# Antibody Fv variants against a Pseudomonas VbhA domain protein

The starting design is an antibody Fv set against a largely helical surface of a Pseudomonas antitoxin VbhA domain-containing protein. All structures, and all verdicts on whether binding rises, falls or holds, come from computation rather than measurement.

Target sequence: MRVLSPHITIDQALEALEHPGSRDIDDSLANGLLVRLFTAGDITVEEFHHYSARLLKISRKRKELS

Starting design: VH: EVQLVESGGGLVQPGGSLRLSCAASGYTISSHLVNWVRQAPGKGLEWVGWIYAKYDDTTYAADFKRRFTFSLDTSKSTAYLQMNSLRAEDTAVYYCAKESSVKNRPTGYFDVWGQGTLVTVSS VL: DIQMTQSPSSLSASVGDRVTITCSASQDIYNILNWYQQKPGKAPKVLIYFANRLESGVPSRFSGSGSGTDFTLTISSLQPEDFATYYCQQFYSPLTTFGQGTKVEIK

The two are predicted to dock like this:
């Protein structure tokens, strides 16, 4: 069994947040994933900022709609 | 060696506009975030935002979103900060800065800064 | 936005003193915090990254500690070249922010 790339894992986590059944804790889990991958060196600082900005936009949109 | 050089600062009246330049050498500017940081005389550091060409990404601190615009000309290895509707409180030294980025190694501090360019907004 | 509050805003100290500067975040930022030193007329220079990692070439008298919301920069024995202003910076958020600064002055 092959390990998914960090980018695929992040994309899946971010897409899951846009699902109607997503929960507020899922934002925290997505944040934790980004931090773990970044601190492990699996993504660059540029990628960390890019994904973190995407997460922030998704989180703001979810709060507006809830 | 990696260098950043800001230019374009000067004296401008309130309500005016000014474009700052950040010329990069020694690395590929489009592969890294270009951060802008300002410092009013005698005051602390204030992050303005960043531009990242790879994803056509910009992020601005809330106070600057409507008045400041980043752009990048990769053929000139130069980032730009367009400032509009300037106010006296925009008087500051403006820096551009590169984040440290080392493959497979977590970094993320600003490792290379320009010398800064002074913007003075005064009647 | 994540607010970073430094304490004290300024202090006076003598060469050889132990100096402690604190930085508090308005929310959990894990260990994603940097410390910079800035001398007048110069751009800032990083000392510590990821809360407690010493940058290459920085003297070992500088150390950092903390995680979550409360962070400390320590200078174990202040030297003449250490009189400067110190800033913390969180970069956990894409909206990175600096603390307001701590000016360390000669007594």
């Amino acid at each position: 069994m092959r390990v998914l790339s960090p980018h695929i894992t992040i994309d899946q986590a971010l897409e899951a947040l846009e699902h109607p059944g997503s929960r507020d804790i899922d934002d925290s889990l997505a944040n934790g994933l980004l931090v773990r991958l970044f601190t492990a060196g699996d993504i660059t600082v540029e990628e960390f900022h890019h994904y973190s900005a995407r997460l922030l936009k998704i989180s703001r949109k979810r709060k507006e709609l809830s | 060696e990696v260098q950043l050089v800001e230019s374009g600062g000067g004296l401008v009246q309130p309500g005016g506009s000014l474009r700052l330049s950040c010329a990069a050498s020694g690395y590929t500017i489009s592969s890294h975030l270009v951060n802008w940081v300002r410092q009013a005389p005698g005051k602390g550091l204030e992050w303005v935002g960043w531009i990242y060409a790879k994803y056509d990404d910009t992020t601005y601190a809330a106070d600057f979103k409507r008045r400041f615009t980043f752009s990048l000309d990769t053929s000139k290895s130069t980032a730009y900060l367009q400032m509009n509707s300037l106010r006296a409180e925009d008087t500051a030294v403006y820096y551009c800065a590169k984040e440290s980025s080392v493959k497979n190694r977590p970094t993320g501090y600003f490792d290379v800064w320009g010398q800064g360019t002074l913007v003075t907004v005064s009647s | 936005d994540i607010q970073m509050t430094q304490s004290p805003s300024s202090l006076s100290a003598s060469v050889g003193d132990r100096v402690t500067i604190t930085c508090s975040a308005s929310q959990d930022i894990y260990n994603i915090l940097n410390w910079y030193q800035q001398k007048p007329g110069k751009a800032p220079k990083v000392l510590i990254y990821f809360a407690n990692r010493l940058e290459s070439g920085v003297p070992s008298r500088f150390s950092g500690s903390g995680s979550g919301t409360d962070f400390t920069l320590t200078i174990s024995s202040l030297q003449p070249e250490d009189f400067a202003t110190y800033y913390c910076q969180q970069f956990y958020s894409p909206l990175t922010t600096f603390g307001q600064g701590t000016k360390v002055e000669i007594k």

Numbering is sequential along each chain. Binder residues are marked VH or VL, and unmarked residues belong to the target. The parent is the best design so far.

VH H32 and VH S101 hydrogen-bond to E46, VH E99 to H49, and VH D57 to H50. VH L33, VH W50, VH Y52 and VH Y55 pack along the same helix. The VL loops and VH P106 cover V35, F38 and T39, while VL P94 and VL L95 reach L56.

1. VH S100F + VL P94W. The serine grazes V45, and the proline rests against S52, A53 and L56. Predicted affinity decreases sharply. No reliable pose emerges, perhaps because one or both aromatic rings lack room.

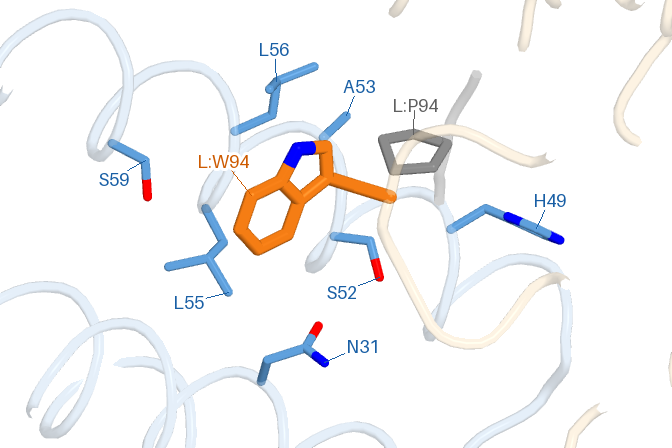
VL P94W near S52, A53 and L56, with the old side chain gray, the new one orange and target residues blue. Throughout, dashed lines are the polar contacts of just the one model drawn; the text follows the consensus of the predictions, so the two can differ.

2. VH H32A + VL Y30F. The histidine hydrogen-bonds to E46, and the tyrosine lies against V35. The pair is predicted to weaken binding. Phenylalanine keeps the V35 contact but alanine hardly reaches E46, making the missing hydrogen bond the likelier cause.

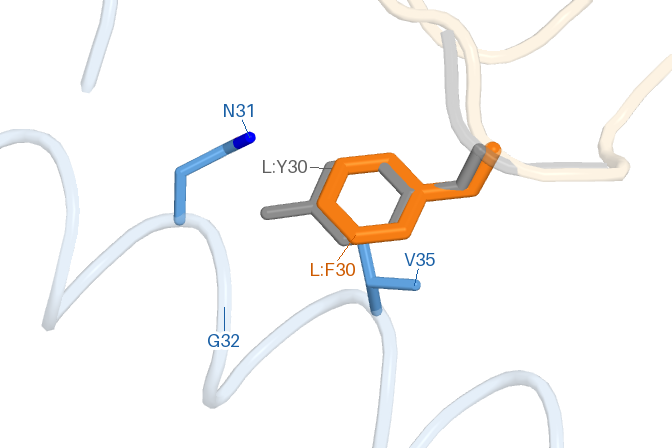
VL Y30F with N31, G32 and V35.

3. VL I32F + VL T96Y. The isoleucine packs against V35, while the threonine has no lasting target contact. Predicted affinity increases, and this variant becomes the parent. Phenylalanine spans V35, F38 and F48, a hydrophobic patch suited to an aromatic ring. Tyrosine packs against and hydrogen-bonds to H49, though VH L33 loses its packing there and VH E99 its hydrogen bond. Either substitution could account for the gain.

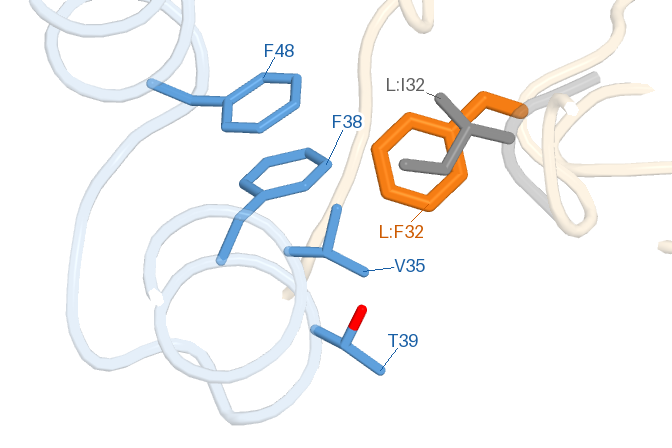
VL I32F with V35, F38, T39 and F48.

4. VH T107I + VL F32W. The threonine brushes F38 and V45, and the phenylalanine covers V35, F38 and F48. This variant is predicted to weaken binding greatly. Both new residues keep those contacts, and VH K54 gains a salt bridge to E47, but VL Y30 leaves V35. Crowding by tryptophan is possible, though the contacts explain little.

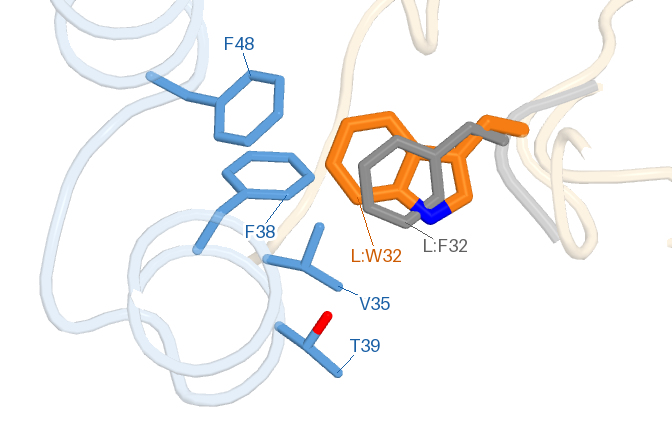
VL F32W with V35, F38, T39 and F48.

5. VH S100I. The serine only skims V45. Predicted affinity decreases steeply, and the model finds no dependable pose. With so little target contact at stake, a bulky residue here may instead disturb the shape of CDR-H3, which would also fit variant 1.

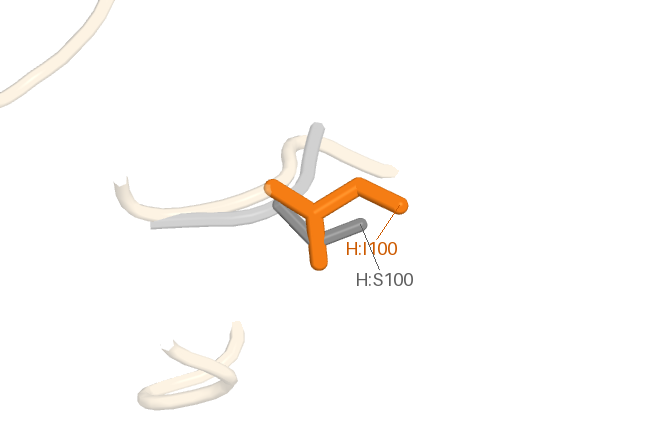
VH S100I laid onto the parent's pose, with no target residue close enough to draw.

6. VH Y55Q. The tyrosine packs against H50. The substitution is predicted to weaken binding severely. The pose becomes uncertain, possibly because glutamine offers too little nonpolar surface to the histidine ring.

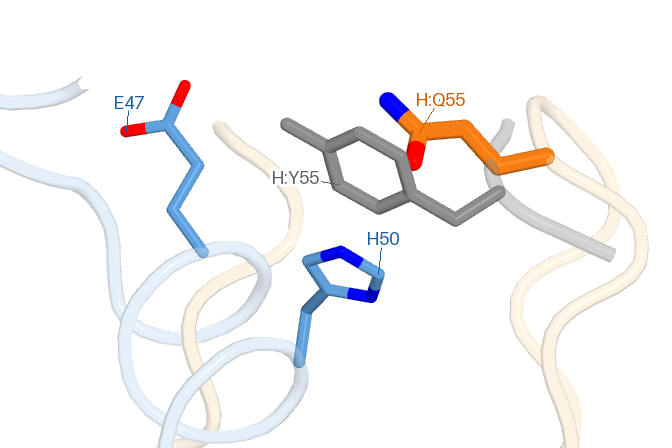
VH Y55Q laid onto the parent's pose, with E47 and H50.

7. VH L33H + VL F32L. The leucine sits against E46, and the phenylalanine against V35, F38 and F48. Predicted affinity is essentially unchanged, so the parent stays. Histidine adds packing on H49 and a backbone hydrogen bond with E46, while the new leucine holds F38 and F48 but loses V35. The effects may cancel.

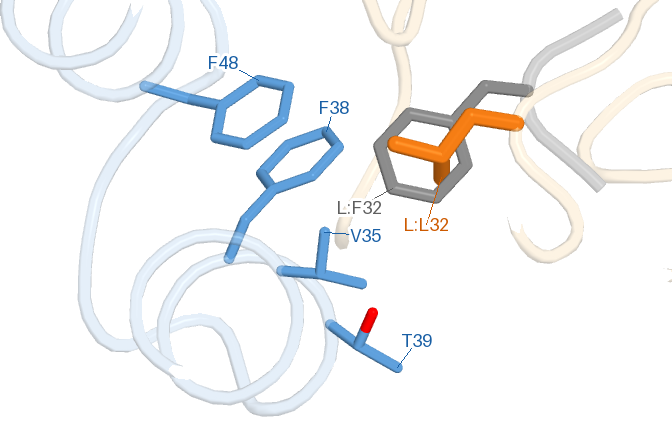
VL F32L with V35, F38, T39 and F48.

8. VH L33I + VH G108V. The leucine contacts E46, and the glycine just reaches V45. A large decrease in predicted affinity follows. Isoleucine keeps E46, valine packs against V45 and VL P94 gains L56, but VL Y30 loses V35 and VL F91 loses F38. A side chain in place of glycine may push VL off the hydrophobic patch.

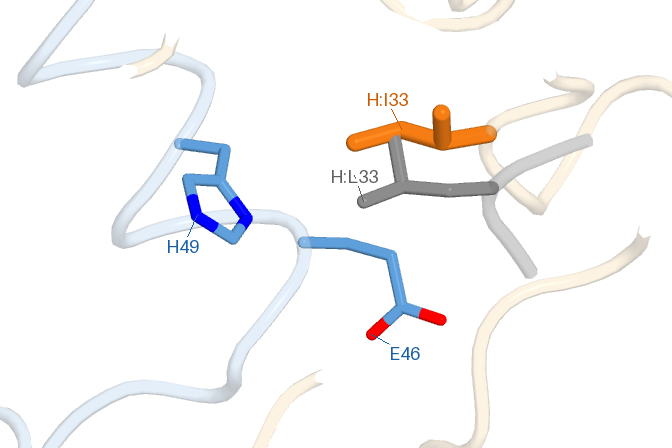
VH L33I with E46 and H49.

9. VL F32Y + VL F91L. Both phenylalanines pack against F38. The first also meets V35 and F48, and the second makes a backbone hydrogen bond with H49. Together the substitutions are predicted to weaken binding drastically. No trustworthy pose remains. A hydroxyl in a nonpolar patch or the loss of a ring beside F38 could be responsible.

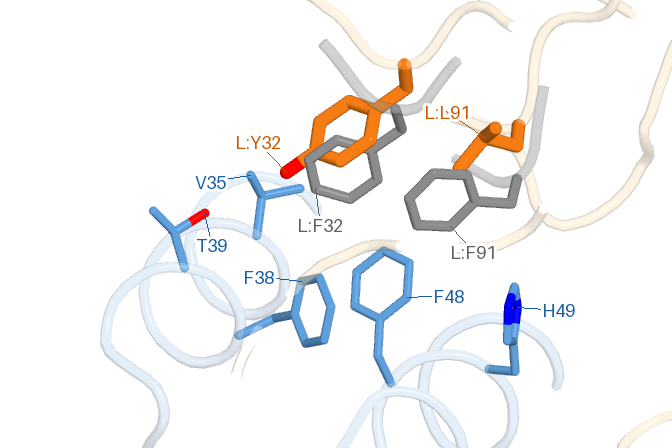
VL F32Y + VL F91L with V35, F38, F48 and H49.

10. VH E99P. In this parent, the glutamate only lightly touches V45, E46 and H49. The substitution is predicted to strengthen binding and is carried forward. Proline packs against V45. It probably helps by removing a negative charge near E46 and offering a nonpolar surface, and it may also stiffen the base of CDR-H3.

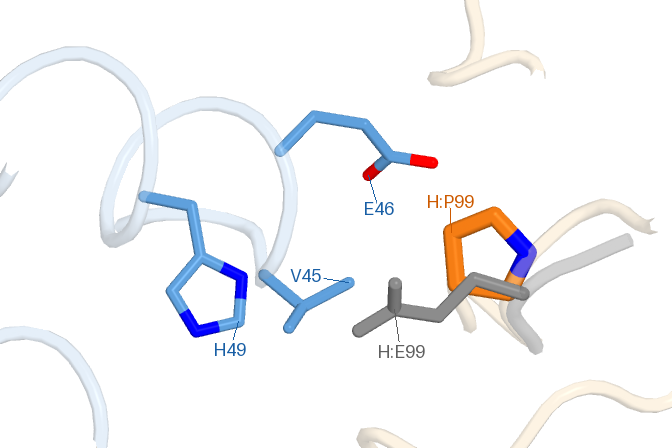
VH E99P with V45, E46 and H49.

11. VH Y52S + VL Y96V. The VH tyrosine lies against E46 and H50, and the VL tyrosine packs against and hydrogen-bonds to H49. Predicted affinity holds about level, and the parent is retained. Serine hydrogen-bonds to E46 as VH H32 loses its own bond there, VH Y55 gains E46 and E47, and valine makes no stable contact. The rearrangement may compensate for the missing rings.

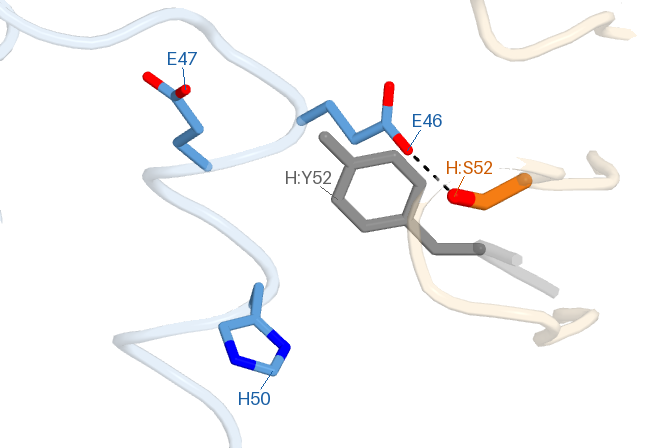
VH Y52S with E46, E47 and H50.

12. VL Y30R + VL Y96T. The first tyrosine now has no persistent target contact, while the second engages H49. Predicted affinity increases, making this the new parent. Arginine grazes V35, the restored threonine stays clear of the target, and VL Y92 gains packing on V35. These contacts do not clearly explain the gain, but they suggest VL Y96 is dispensable here.

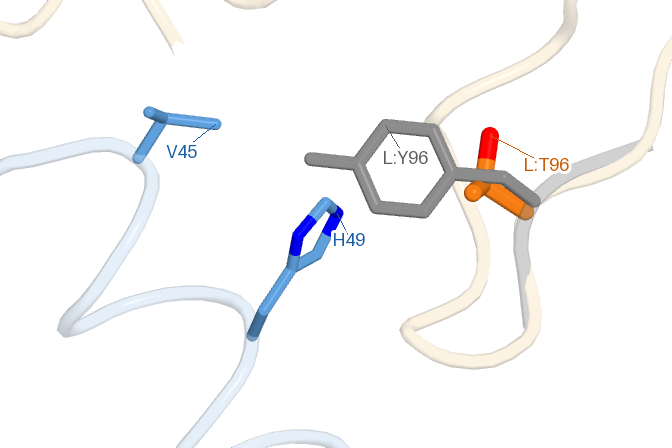
VL Y96T with V45 and H49.

13. VH S31D + VH Y55K. The serine brushes E46, and the tyrosine rests on H50. The pair is predicted to leave binding much as it is and is not adopted. Aspartate remains marginal and lysine still packs against H50, although VH K54 loses its salt bridge to E47 and VH P99 its packing on E46. Lysine's longer hydrocarbon stretch may replace the ring better than glutamine does.

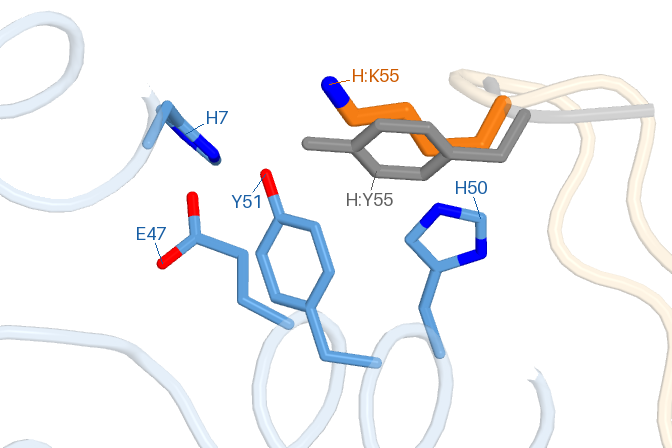
VH Y55K with H7, E47, H50 and Y51.

14. VH Y55K + VH N104G. The tyrosine contacts H50, and the asparagine skims G41. Predicted affinity scarcely moves, and the parent stands. Lysine again packs against H50, with the same losses at E46 and E47, while glycine has no regular contact. The asparagine appears to contribute little.

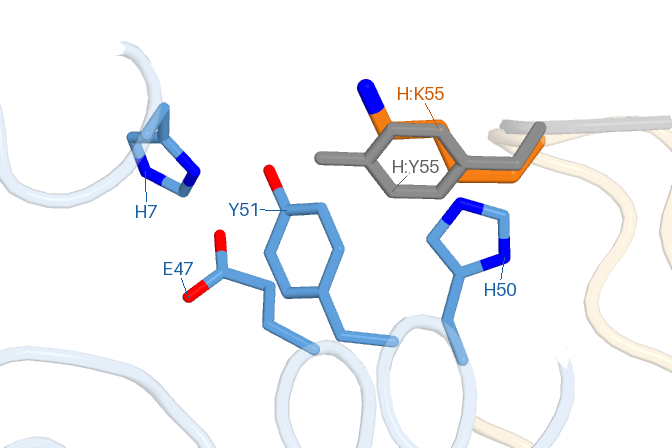
VH Y55K with H7, E47, H50 and Y51.

15. VH L33K + VL F32I. The leucine packs against E46, and the phenylalanine against V35, F38 and F48. Predicted affinity decreases by a wide margin. Isoleucine keeps all its partners, lysine hydrogen-bonds with E46 (through backbone) and H49, and VL gains contacts at T39 and F48. However, VH W50 comes away from H49 and A53, and VH H32 loses packing on E46. The new contacts may not repay that loss.

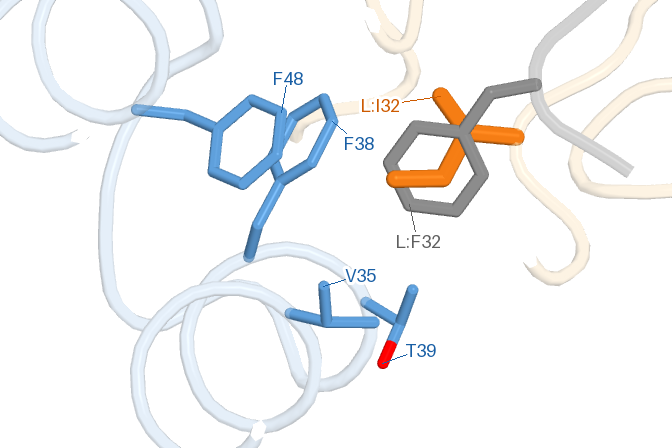
VL F32I with V35, F38, T39 and F48.

16. VH S31D. The serine makes glancing contact with E46. The substitution is predicted to have little effect on binding and is not kept. Aspartate is equally peripheral, probably too distant for much charge repulsion.

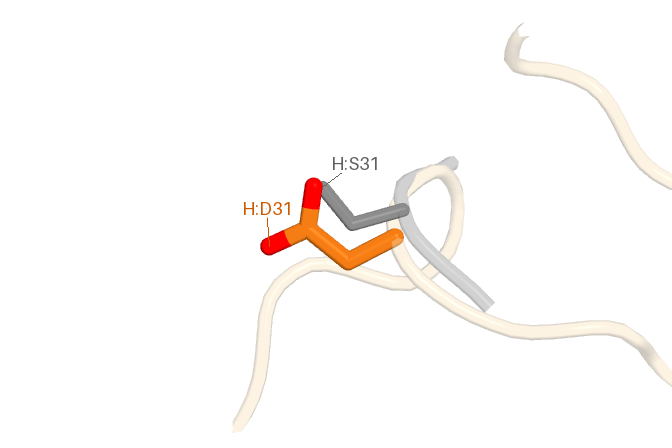
VH S31D, with no target residue close enough to draw.

17. VL F91N + VL P94V. The phenylalanine packs against F38 and V45 and makes a backbone hydrogen bond with H49. The proline meets H49, S52, A53 and L56. These substitutions are predicted to weaken binding substantially. Asparagine only brushes F48 and H49, and valine misses L56. Several VH contacts go, including the E47 salt bridge, and VH K65 nears the like-charged R60. Lost hydrophobic packing plausibly lets the Fv shift.

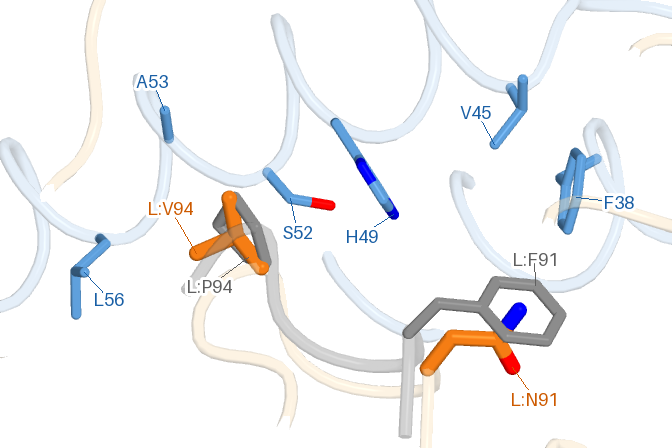
VL F91N + VL P94V with F38, V45, H49, S52, A53 and L56.

18. VH Y55Q + VL F32Y. The tyrosine sits on H50, and the phenylalanine on V35, F38 and F48. Predicted affinity decreases heavily, leaving no convincing pose. The glutamine alone is damaging in variant 6, so the effect of the added hydroxyl remains unresolved.

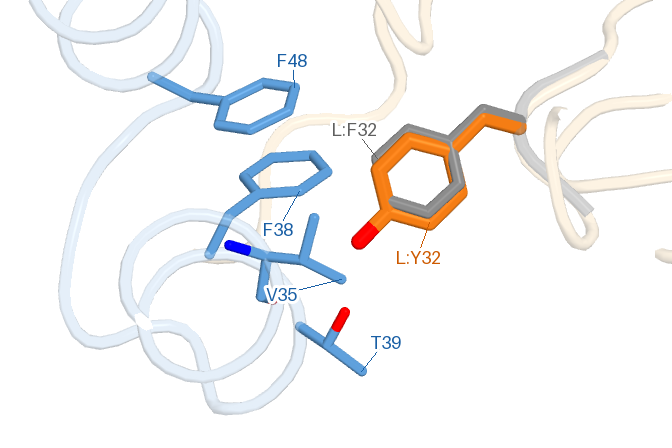
VL F32Y laid onto the parent's pose, with V35, F38, T39 and F48.

The best design overall is variant 12, which differs from the start by VH E99P + VL Y30R + VL I32F. Its predicted affinity is far higher, and its interface is modelled with confidence.

Final design: VH: EVQLVESGGGLVQPGGSLRLSCAASGYTISSHLVNWVRQAPGKGLEWVGWIYAKYDDTTYAADFKRRFTFSLDTSKSTAYLQMNSLRAEDTAVYYCAKPSSVKNRPTGYFDVWGQGTLVTVSS VL: DIQMTQSPSSLSASVGDRVTITCSASQDIRNFLNWYQQKPGKAPKVLIYFANRLESGVPSRFSGSGSGTDFTLTISSLQPEDFATYYCQQFYSPLTTFGQGTKVEIK

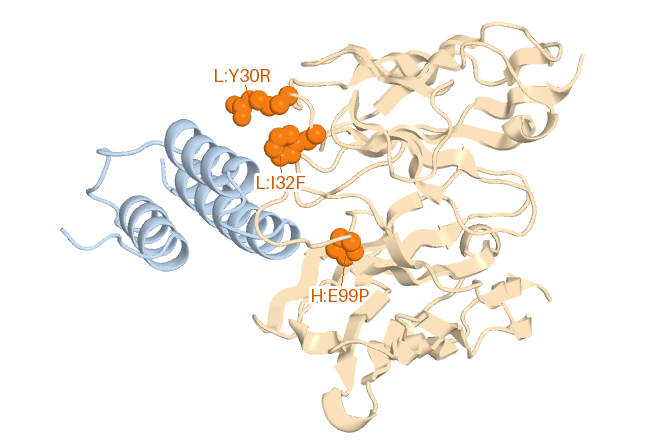
The final complex, with the target pale blue, the binder pale orange and side chains that differ from the start as orange spheres.

The predictions favor hydrophobic cover over V35, F38, V45 and F48. VL F32 and VL F91 supply aromatic rings, helped by VL F50, VL Y92 and VH P106. Beside V45, VH P99 is preferred to glutamate. Further along, VH W50 and the compact VL P94 pack around H49 and A53.

The polar residues call for matched partners: hydrogen bonds to E46 from VH H32 and VH S101, a salt bridge from VH K54 to E47, and VH D57 against H50 and K57. Packing on H50 suits tyrosine or lysine at VH 55, while VH 31 and VH 104 appear tolerant.

The clearest things to avoid are VH S100I and VH Y55Q, each predicted to weaken binding greatly on its own. Evidence from paired substitutions also argues against tryptophan or tyrosine at VL 32, replacing VL F91 or VL P94, and adding bulk at VH G108.